# Nanobody design against an Ada DNA repair metal-binding domain

The nanobody covers a surface made mostly of loops: the target's C-terminal stretch and a small patch from earlier in the chain. The target is an Ada DNA repair metal-binding domain-containing protein from Thermodesulfobacteriota. All structures and binding effects here are computed, and none is measured.

Target: MQPRRNYPTRYLGDANPNRKRHVHDLANEKPSCAIHAIEWAHNAVTFGTKEEAYAAGYTPCVFCMPYERGAD

Starting nanobody: EVQLVESGGGLVQTGDSLRLSCAASGSTSGISIMAWFRQAPGKQRELVARVFSDGSTRYADFAKVRFTISRDTAKQTVYLQMSSLRPEDTAVYYCAVFAKDDPYWGQGTQVTVSS

Predicted complex (target, then binder):
């Protein structure tokens, strides 16, 4: 069992300039999301809704948001 | 619990075709998405294609022209037809299913495309 994250919002974006910017659903986090790497790199940004993340140019992560048609 | 068994990988030449299969067994009635991923050495695992329970499909950009995903719902088997294979398609190909919120993974099948 993975430890729960302690963020004020459900959605976490990876602002890494060298990779595709994914948004993750922390209520459904998977090991493949590699949230620890996002945190270690200080790239975490938060969103209250997935729609806010999409408007900011983030793409749903297929591992924790597999039902989103645009996920990759 | 879902168990996945991939098959169909191997060593082929540039331009060849290959069909991968993945059979799901166990508690399969909750499967809503069946998918193929691939992982080349030193790269992150990447989505190739998904097929949804309504039969619709989605493809990564690199796969749209050359690869076709399909599903036999009676057998709970997903296929990946790969054509016009290139050396850059060399990877371990993984089958995945999503049942509710939990992904299940196969152990992978190696595809190697020689020039």
């Amino acid at each position: 069992m993975q430890p729960r994250r302690n963020y004020p919002t459900r959605y976490l974006g990876d602002a890494n300039p060298n990779r595709k910017r994914h948004v993750h659903d922390l209520a459904n986090e998977k090991p493949s999301c590699a949230i620890h790497a996002i945190e270690w790199a200080h790239n975490a940004v938060t969103f209250g809704t997935k729609e806010e993340a999409y408007a900011a140019g983030y793409t749903p992560c297929v591992f924790c948001m597999p039902y989103e048609r645009g996920a990759d | 619990e879902v168990q996945l068994v991939e098959s169909g990988g191997g060593l082929v030449q540039t331009g060849d075709s290959l069909r991968l299969s993945c059979a799901a067994s166990g508690s399969t009635s909750g499967i809503s998405i069946m998918a193929w991923f691939r992982q080349a050495p030193g790269k992150q695992r990447e989505l190739v294609a998904r097929v949804f329970s309504d039969g619709s499909t989605r493809y990564a950009d690199f796969a749209k022209v050359r690869f076709t995903i399909s599903r036999d719902t009676a057998k709970q088997t997903v296929y990946l037809q790969m054509s016009s294979l290139r050396p850059e398609d060399t990877a371990v190909y993984y089958c995945a299913v999503f049942a509710k919120d939990d992904p299940y993974w196969g152990q992978g099948t190696q595809v190697t495309v020689s020039s």

Numbering is sequential along each chain, with no antibody scheme. Mutations are always in the nanobody, and each step is compared with the parent sequence, the best design up to that point.

Step 1. R becomes Y at position 50 (CDR2), and F becomes L at 98 (CDR3). R50 hydrogen-bonds to the target backbone at P66, E68, R69 and A71, while F98 rests on target P66. The result is a predicted loss, with no reliable pose, and the parent stays. Tyrosine probably cannot replace arginine's several hydrogen bonds, though either mutation could be responsible.

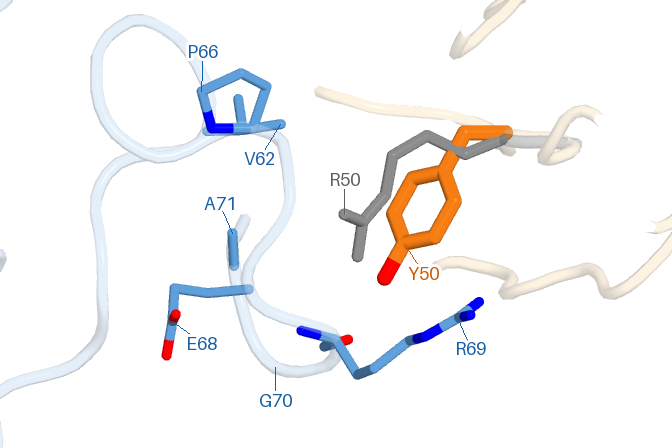
R to Y at position 50, overlaid on the parent pose near P66, E68, R69 and A71, with the old side chain gray, the new one orange and target residues blue. Here and below, any dashes link polar atoms that lie close in one sampled model; the description keeps to bonds found in a majority of the models.

Step 2. D becomes V at position 101 (CDR3), where aspartate lies against target N28 and makes a backbone hydrogen bond with target K30. The mutation is predicted to diminish binding and is dropped. The model finds no convincing pose; valine's branching close to the backbone may suit this loop poorly.

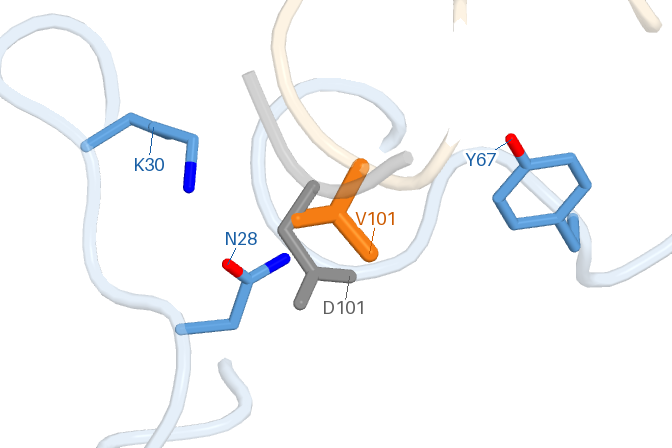
D to V at position 101, near target N28, K30 and Y67.

Step 3. S becomes K at position 32 (CDR1), and D becomes L at 101. S32 hydrogen-bonds to target Y67, and D101 meets target N28 and K30. The pair is favored by the calculation and becomes the parent. K32 lies against Y67, while L101 only grazes N28 and K30. Nanobody D102 gains a salt bridge to K30 and F98 reaches Y67, although I33 leaves target P66. These shifts may explain the gain, but neither mutation can be credited alone.

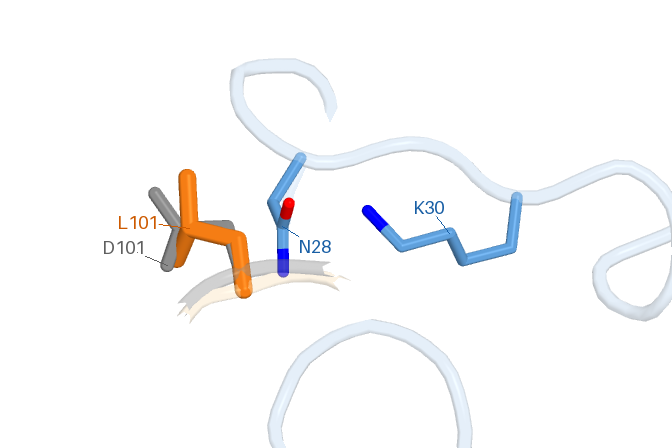
D to L at position 101, beside target N28 and K30.

Step 4. F becomes E at position 52 (CDR2), and F becomes W at 98. F52 sits against target R69, and F98 against target P66 and Y67. The variant is predicted to bind far more weakly and is discarded. No dependable pose emerges. Losing the ring beside R69, crowding P66 with tryptophan, or both could be the cause.

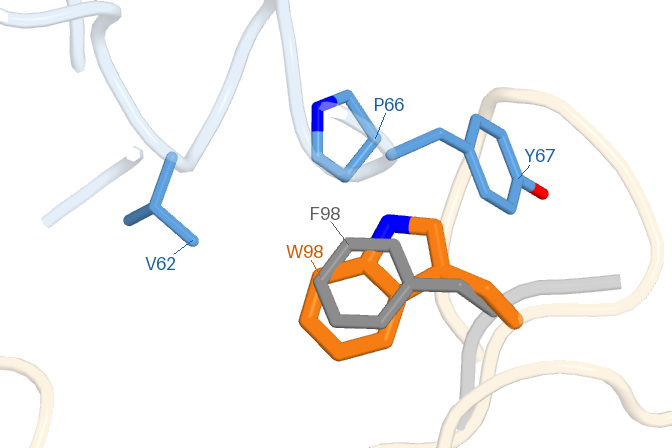
F to W at position 98, overlaid on the parent pose near target V62, P66 and Y67.

Step 5. In CDR2, F becomes R at position 52 and D becomes S at 54. Both old residues engage target R69, F52 by packing and D54 through a salt bridge. A large predicted loss follows, so the parent stands. The complex cannot be modelled reliably, plausibly because the pair removes a negative charge and adds a positive one beside an arginine.

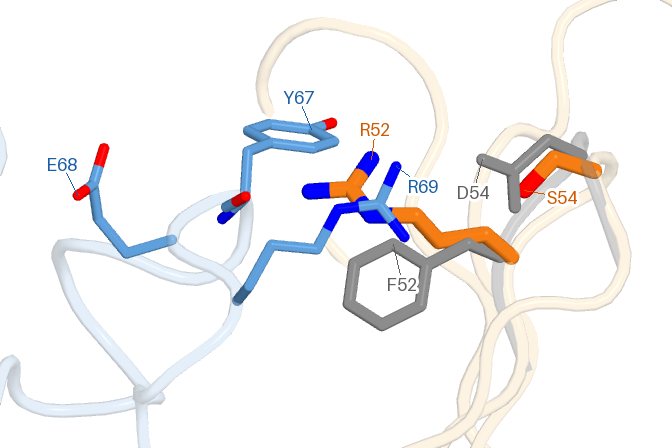
F to R at position 52 and D to S at 54, overlaid on the parent pose near target Y67, E68 and R69.

Step 6. F becomes Y at both positions 52 and 98, adding a hydroxyl to the ring on target R69 and to the ring on target P66 and Y67. By the model, this variant is much less likely to bind, and it is set aside. With no trustworthy pose, the contacts cannot show which hydroxyl is poorly tolerated.

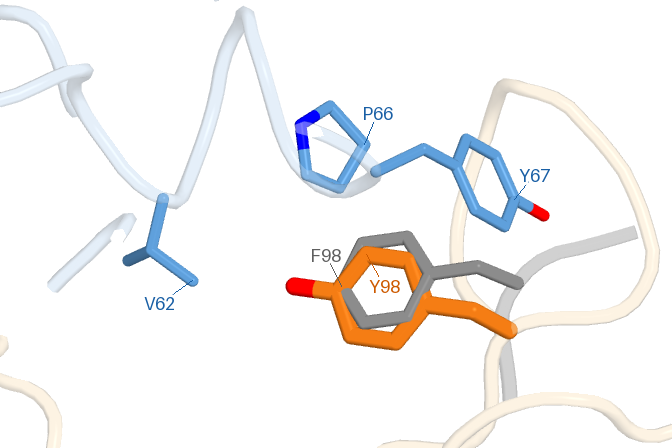
F to Y at position 98, near target V62, P66 and Y67.

Step 7. F becomes Y at position 98 alone, where the old ring touches target P66 and Y67. This is predicted to boost binding and is carried forward. Y98 keeps the P66 contact but not the one with Y67, so the contacts do not explain the gain. The result does implicate Y52 in step 6.

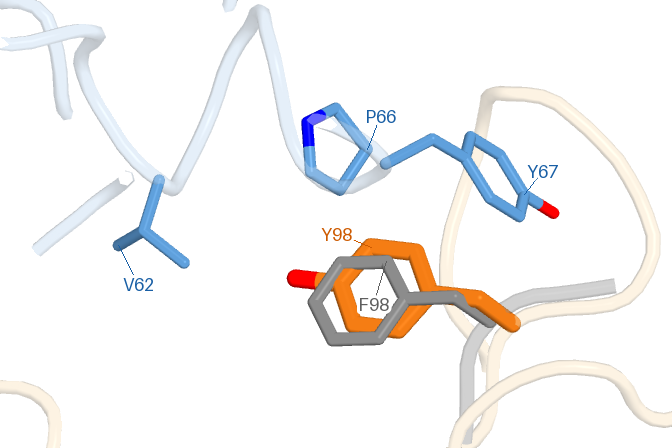
F to Y at position 98, with target V62, P66 and Y67.

Step 8. R becomes Y at position 58 (CDR2), and L becomes V at 101. In this parent, R58 lies along target R69 and hydrogen-bonds to its backbone, while L101 touches target N28. The calculation strongly disfavors the pair, which is not kept. No pose is convincing. Valine at 101 echoes step 2, but losing R58 may matter too.

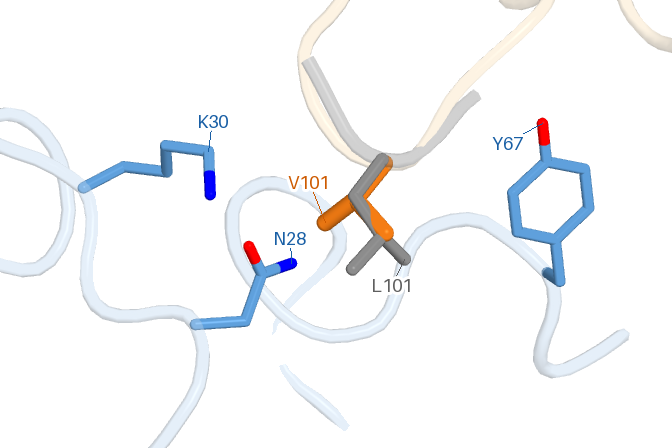
L to V at position 101, overlaid on the parent pose near target N28, K30 and Y67.

Step 9. I becomes L at position 33 (CDR1), where isoleucine rests on target Y67. The variant is predicted to bind much more tightly and becomes the parent. L33 touches both target P66 and Y67, and nanobody F52 now reaches Y67 too. R50 loses a contact with target V62, and A99 a backbone hydrogen bond to Y67. Leucine branches farther from the backbone, which may let it fit the two target rings better.

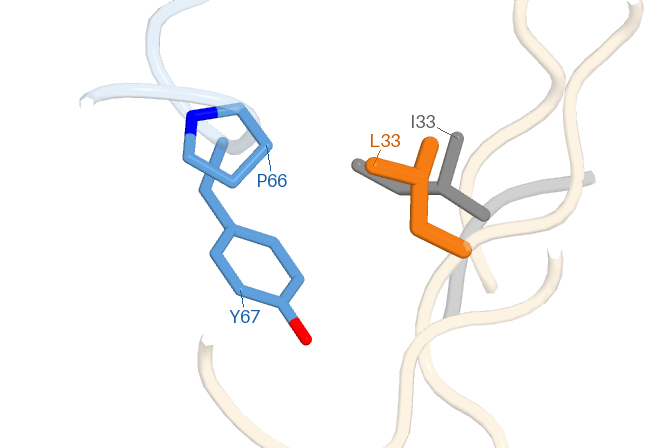
I to L at position 33, against target P66 and Y67.

Step 10. K becomes V at position 32, and R becomes Y at 50. K32 lies on target Y67; R50 makes its backbone hydrogen bonds and also leans on target A71. The predicted loss is large, and the parent is retained. As in step 1, a Y50 variant has no reliable pose, suggesting that the hydrogen bonds matter, though V32 may contribute.

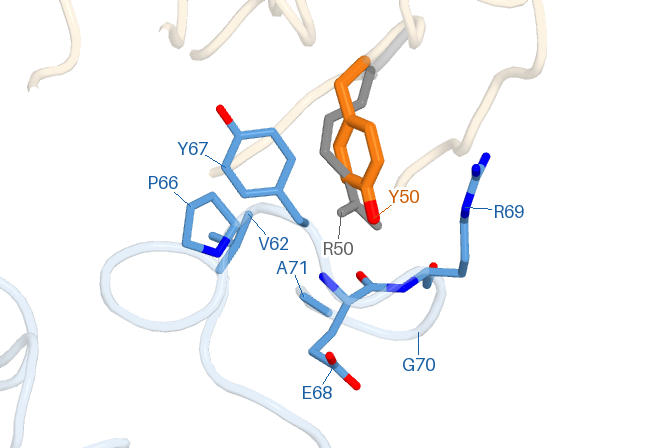
R to Y at position 50, overlaid on the parent pose near target P66, E68, R69 and A71.

Step 11. A becomes L at position 99 (CDR3), where alanine only brushes target Y67. The mutation is disfavored by the calculation and dropped. Leucine gets no better hold on Y67, and R50 loses its packing against target A71. The extra bulk apparently adds no useful contact.

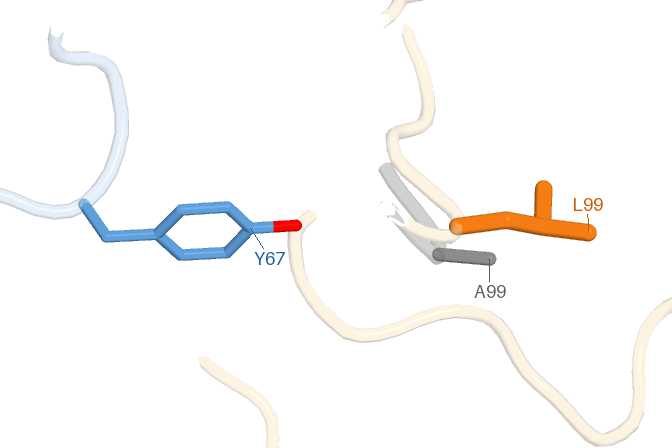
A to L at position 99, near target Y67.

Step 12. R becomes H at position 50, replacing the side chain that bonds to the target backbone at P66, E68, R69 and A71. This is predicted to diminish binding sharply, so R50 stays. The pose is uncertain. Histidine, shorter and usually neutral, probably cannot span the same backbone groups.

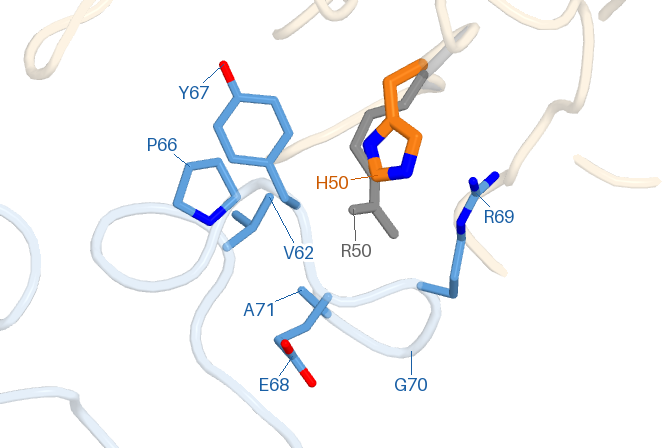
R to H at position 50, overlaid on the parent pose near target P66, E68, R69 and A71.

Step 13. D becomes N at position 54, the salt-bridge partner of target R69. The model rates the variant far less likely to bind, and D54 remains. No dependable pose is found. Asparagine keeps roughly the same shape, so the missing negative charge is the likely cause.

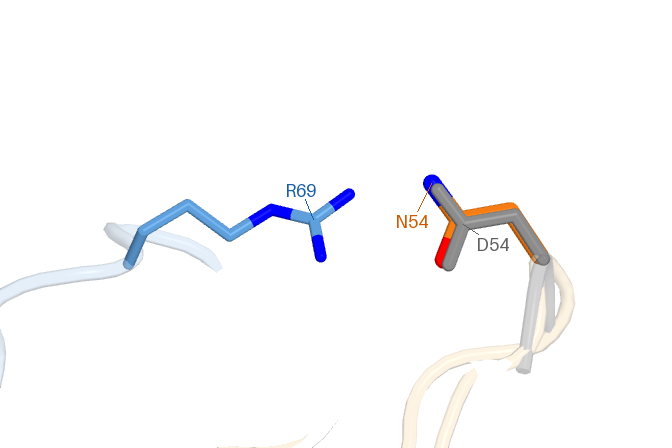
D to N at position 54, overlaid on the parent pose beside target R69.

Step 14. R becomes N at position 58, where arginine lies against target R69 despite their like charges. A large predicted loss leaves the parent in place. N58 makes only glancing contact with target R69 and A71, and R50 no longer leans on A71. The long side chain's packing seems to outweigh any repulsion.

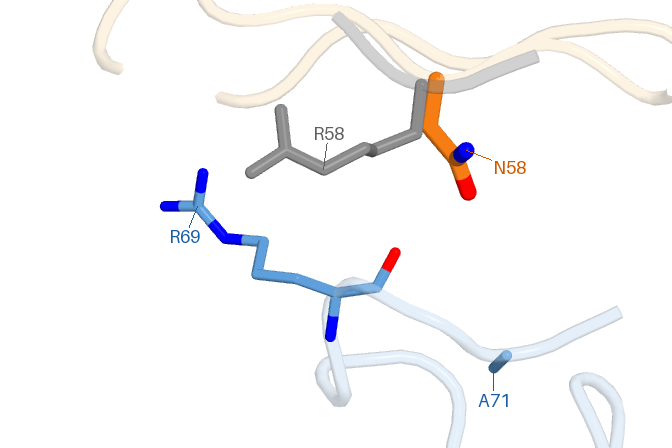
R to N at position 58, near target R69 and A71.

Step 15. S becomes E at position 56 (CDR2), and R becomes K at 58. S56 hydrogen-bonds to target R69, and R58 rests alongside it. The variant is predicted to bind more weakly and is not adopted. Both new residues touch R69, and E56 even forms a salt bridge with it. The contacts do not account for the loss, and the two effects cannot be separated.

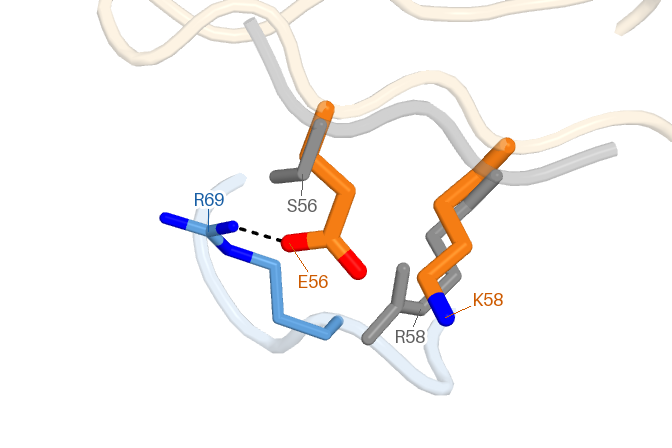
S to E at position 56 and R to K at 58, around target R69.

Step 16. F becomes E at position 52 alone, where the ring now contacts both target Y67 and R69. The mutation is heavily disfavored by the calculation, and F52 stays. No reliable pose results. A possible charge pair with R69 apparently cannot make up for the lost nonpolar ring.

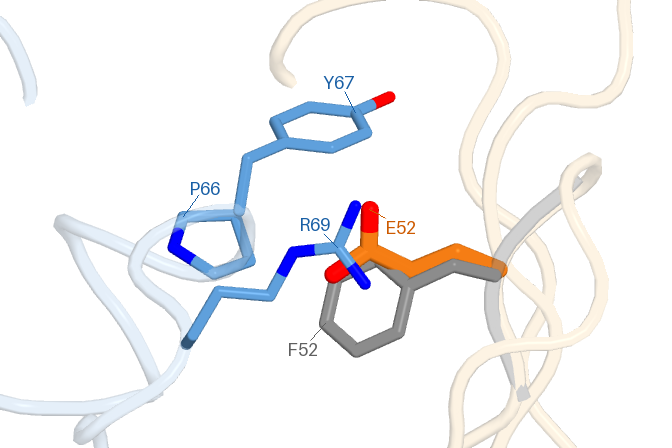
F to E at position 52, overlaid on the parent pose near target P66, Y67 and R69.

The best design comes from step 9 and carries S to K at position 32, I to L at 33, F to Y at 98 and D to L at 101. It shows a large predicted gain over the start, with a confidently modelled interface.

Final nanobody: EVQLVESGGGLVQTGDSLRLSCAASGSTSGIKLMAWFRQAPGKQRELVARVFSDGSTRYADFAKVRFTISRDTAKQTVYLQMSSLRPEDTAVYYCAVYAKLDPYWGQGTQVTVSS

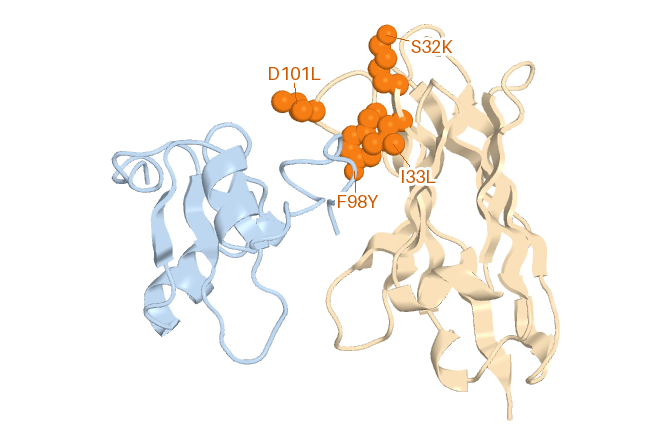
The final complex, with the target pale blue, the nanobody pale orange and the changed side chains as orange spheres.

The predictions favor a binder that grips the target's C-terminal stretch in two ways. The first is polar: arginine at nanobody position 50 bonds to the target backbone, while target R69 is surrounded by phenylalanine at 52, negatively charged aspartate at 54, serine at 56 and a long arginine at 58. The second is largely nonpolar: leucine at 33 and tyrosine at 98 cover target P66 and Y67, joined by K32 and L101, which were introduced only as a pair. Nanobody D102 pairs with target K30, and framework residues F37 and L47, never varied, cover the patch at target V62 and F63.

The predictions argue against replacing R50 or F52, even with other aromatic residues, and against neutralizing D54, shortening R58, enlarging A99 to leucine or placing valine at 101. An added salt bridge to R69 does not by itself ensure a predicted gain.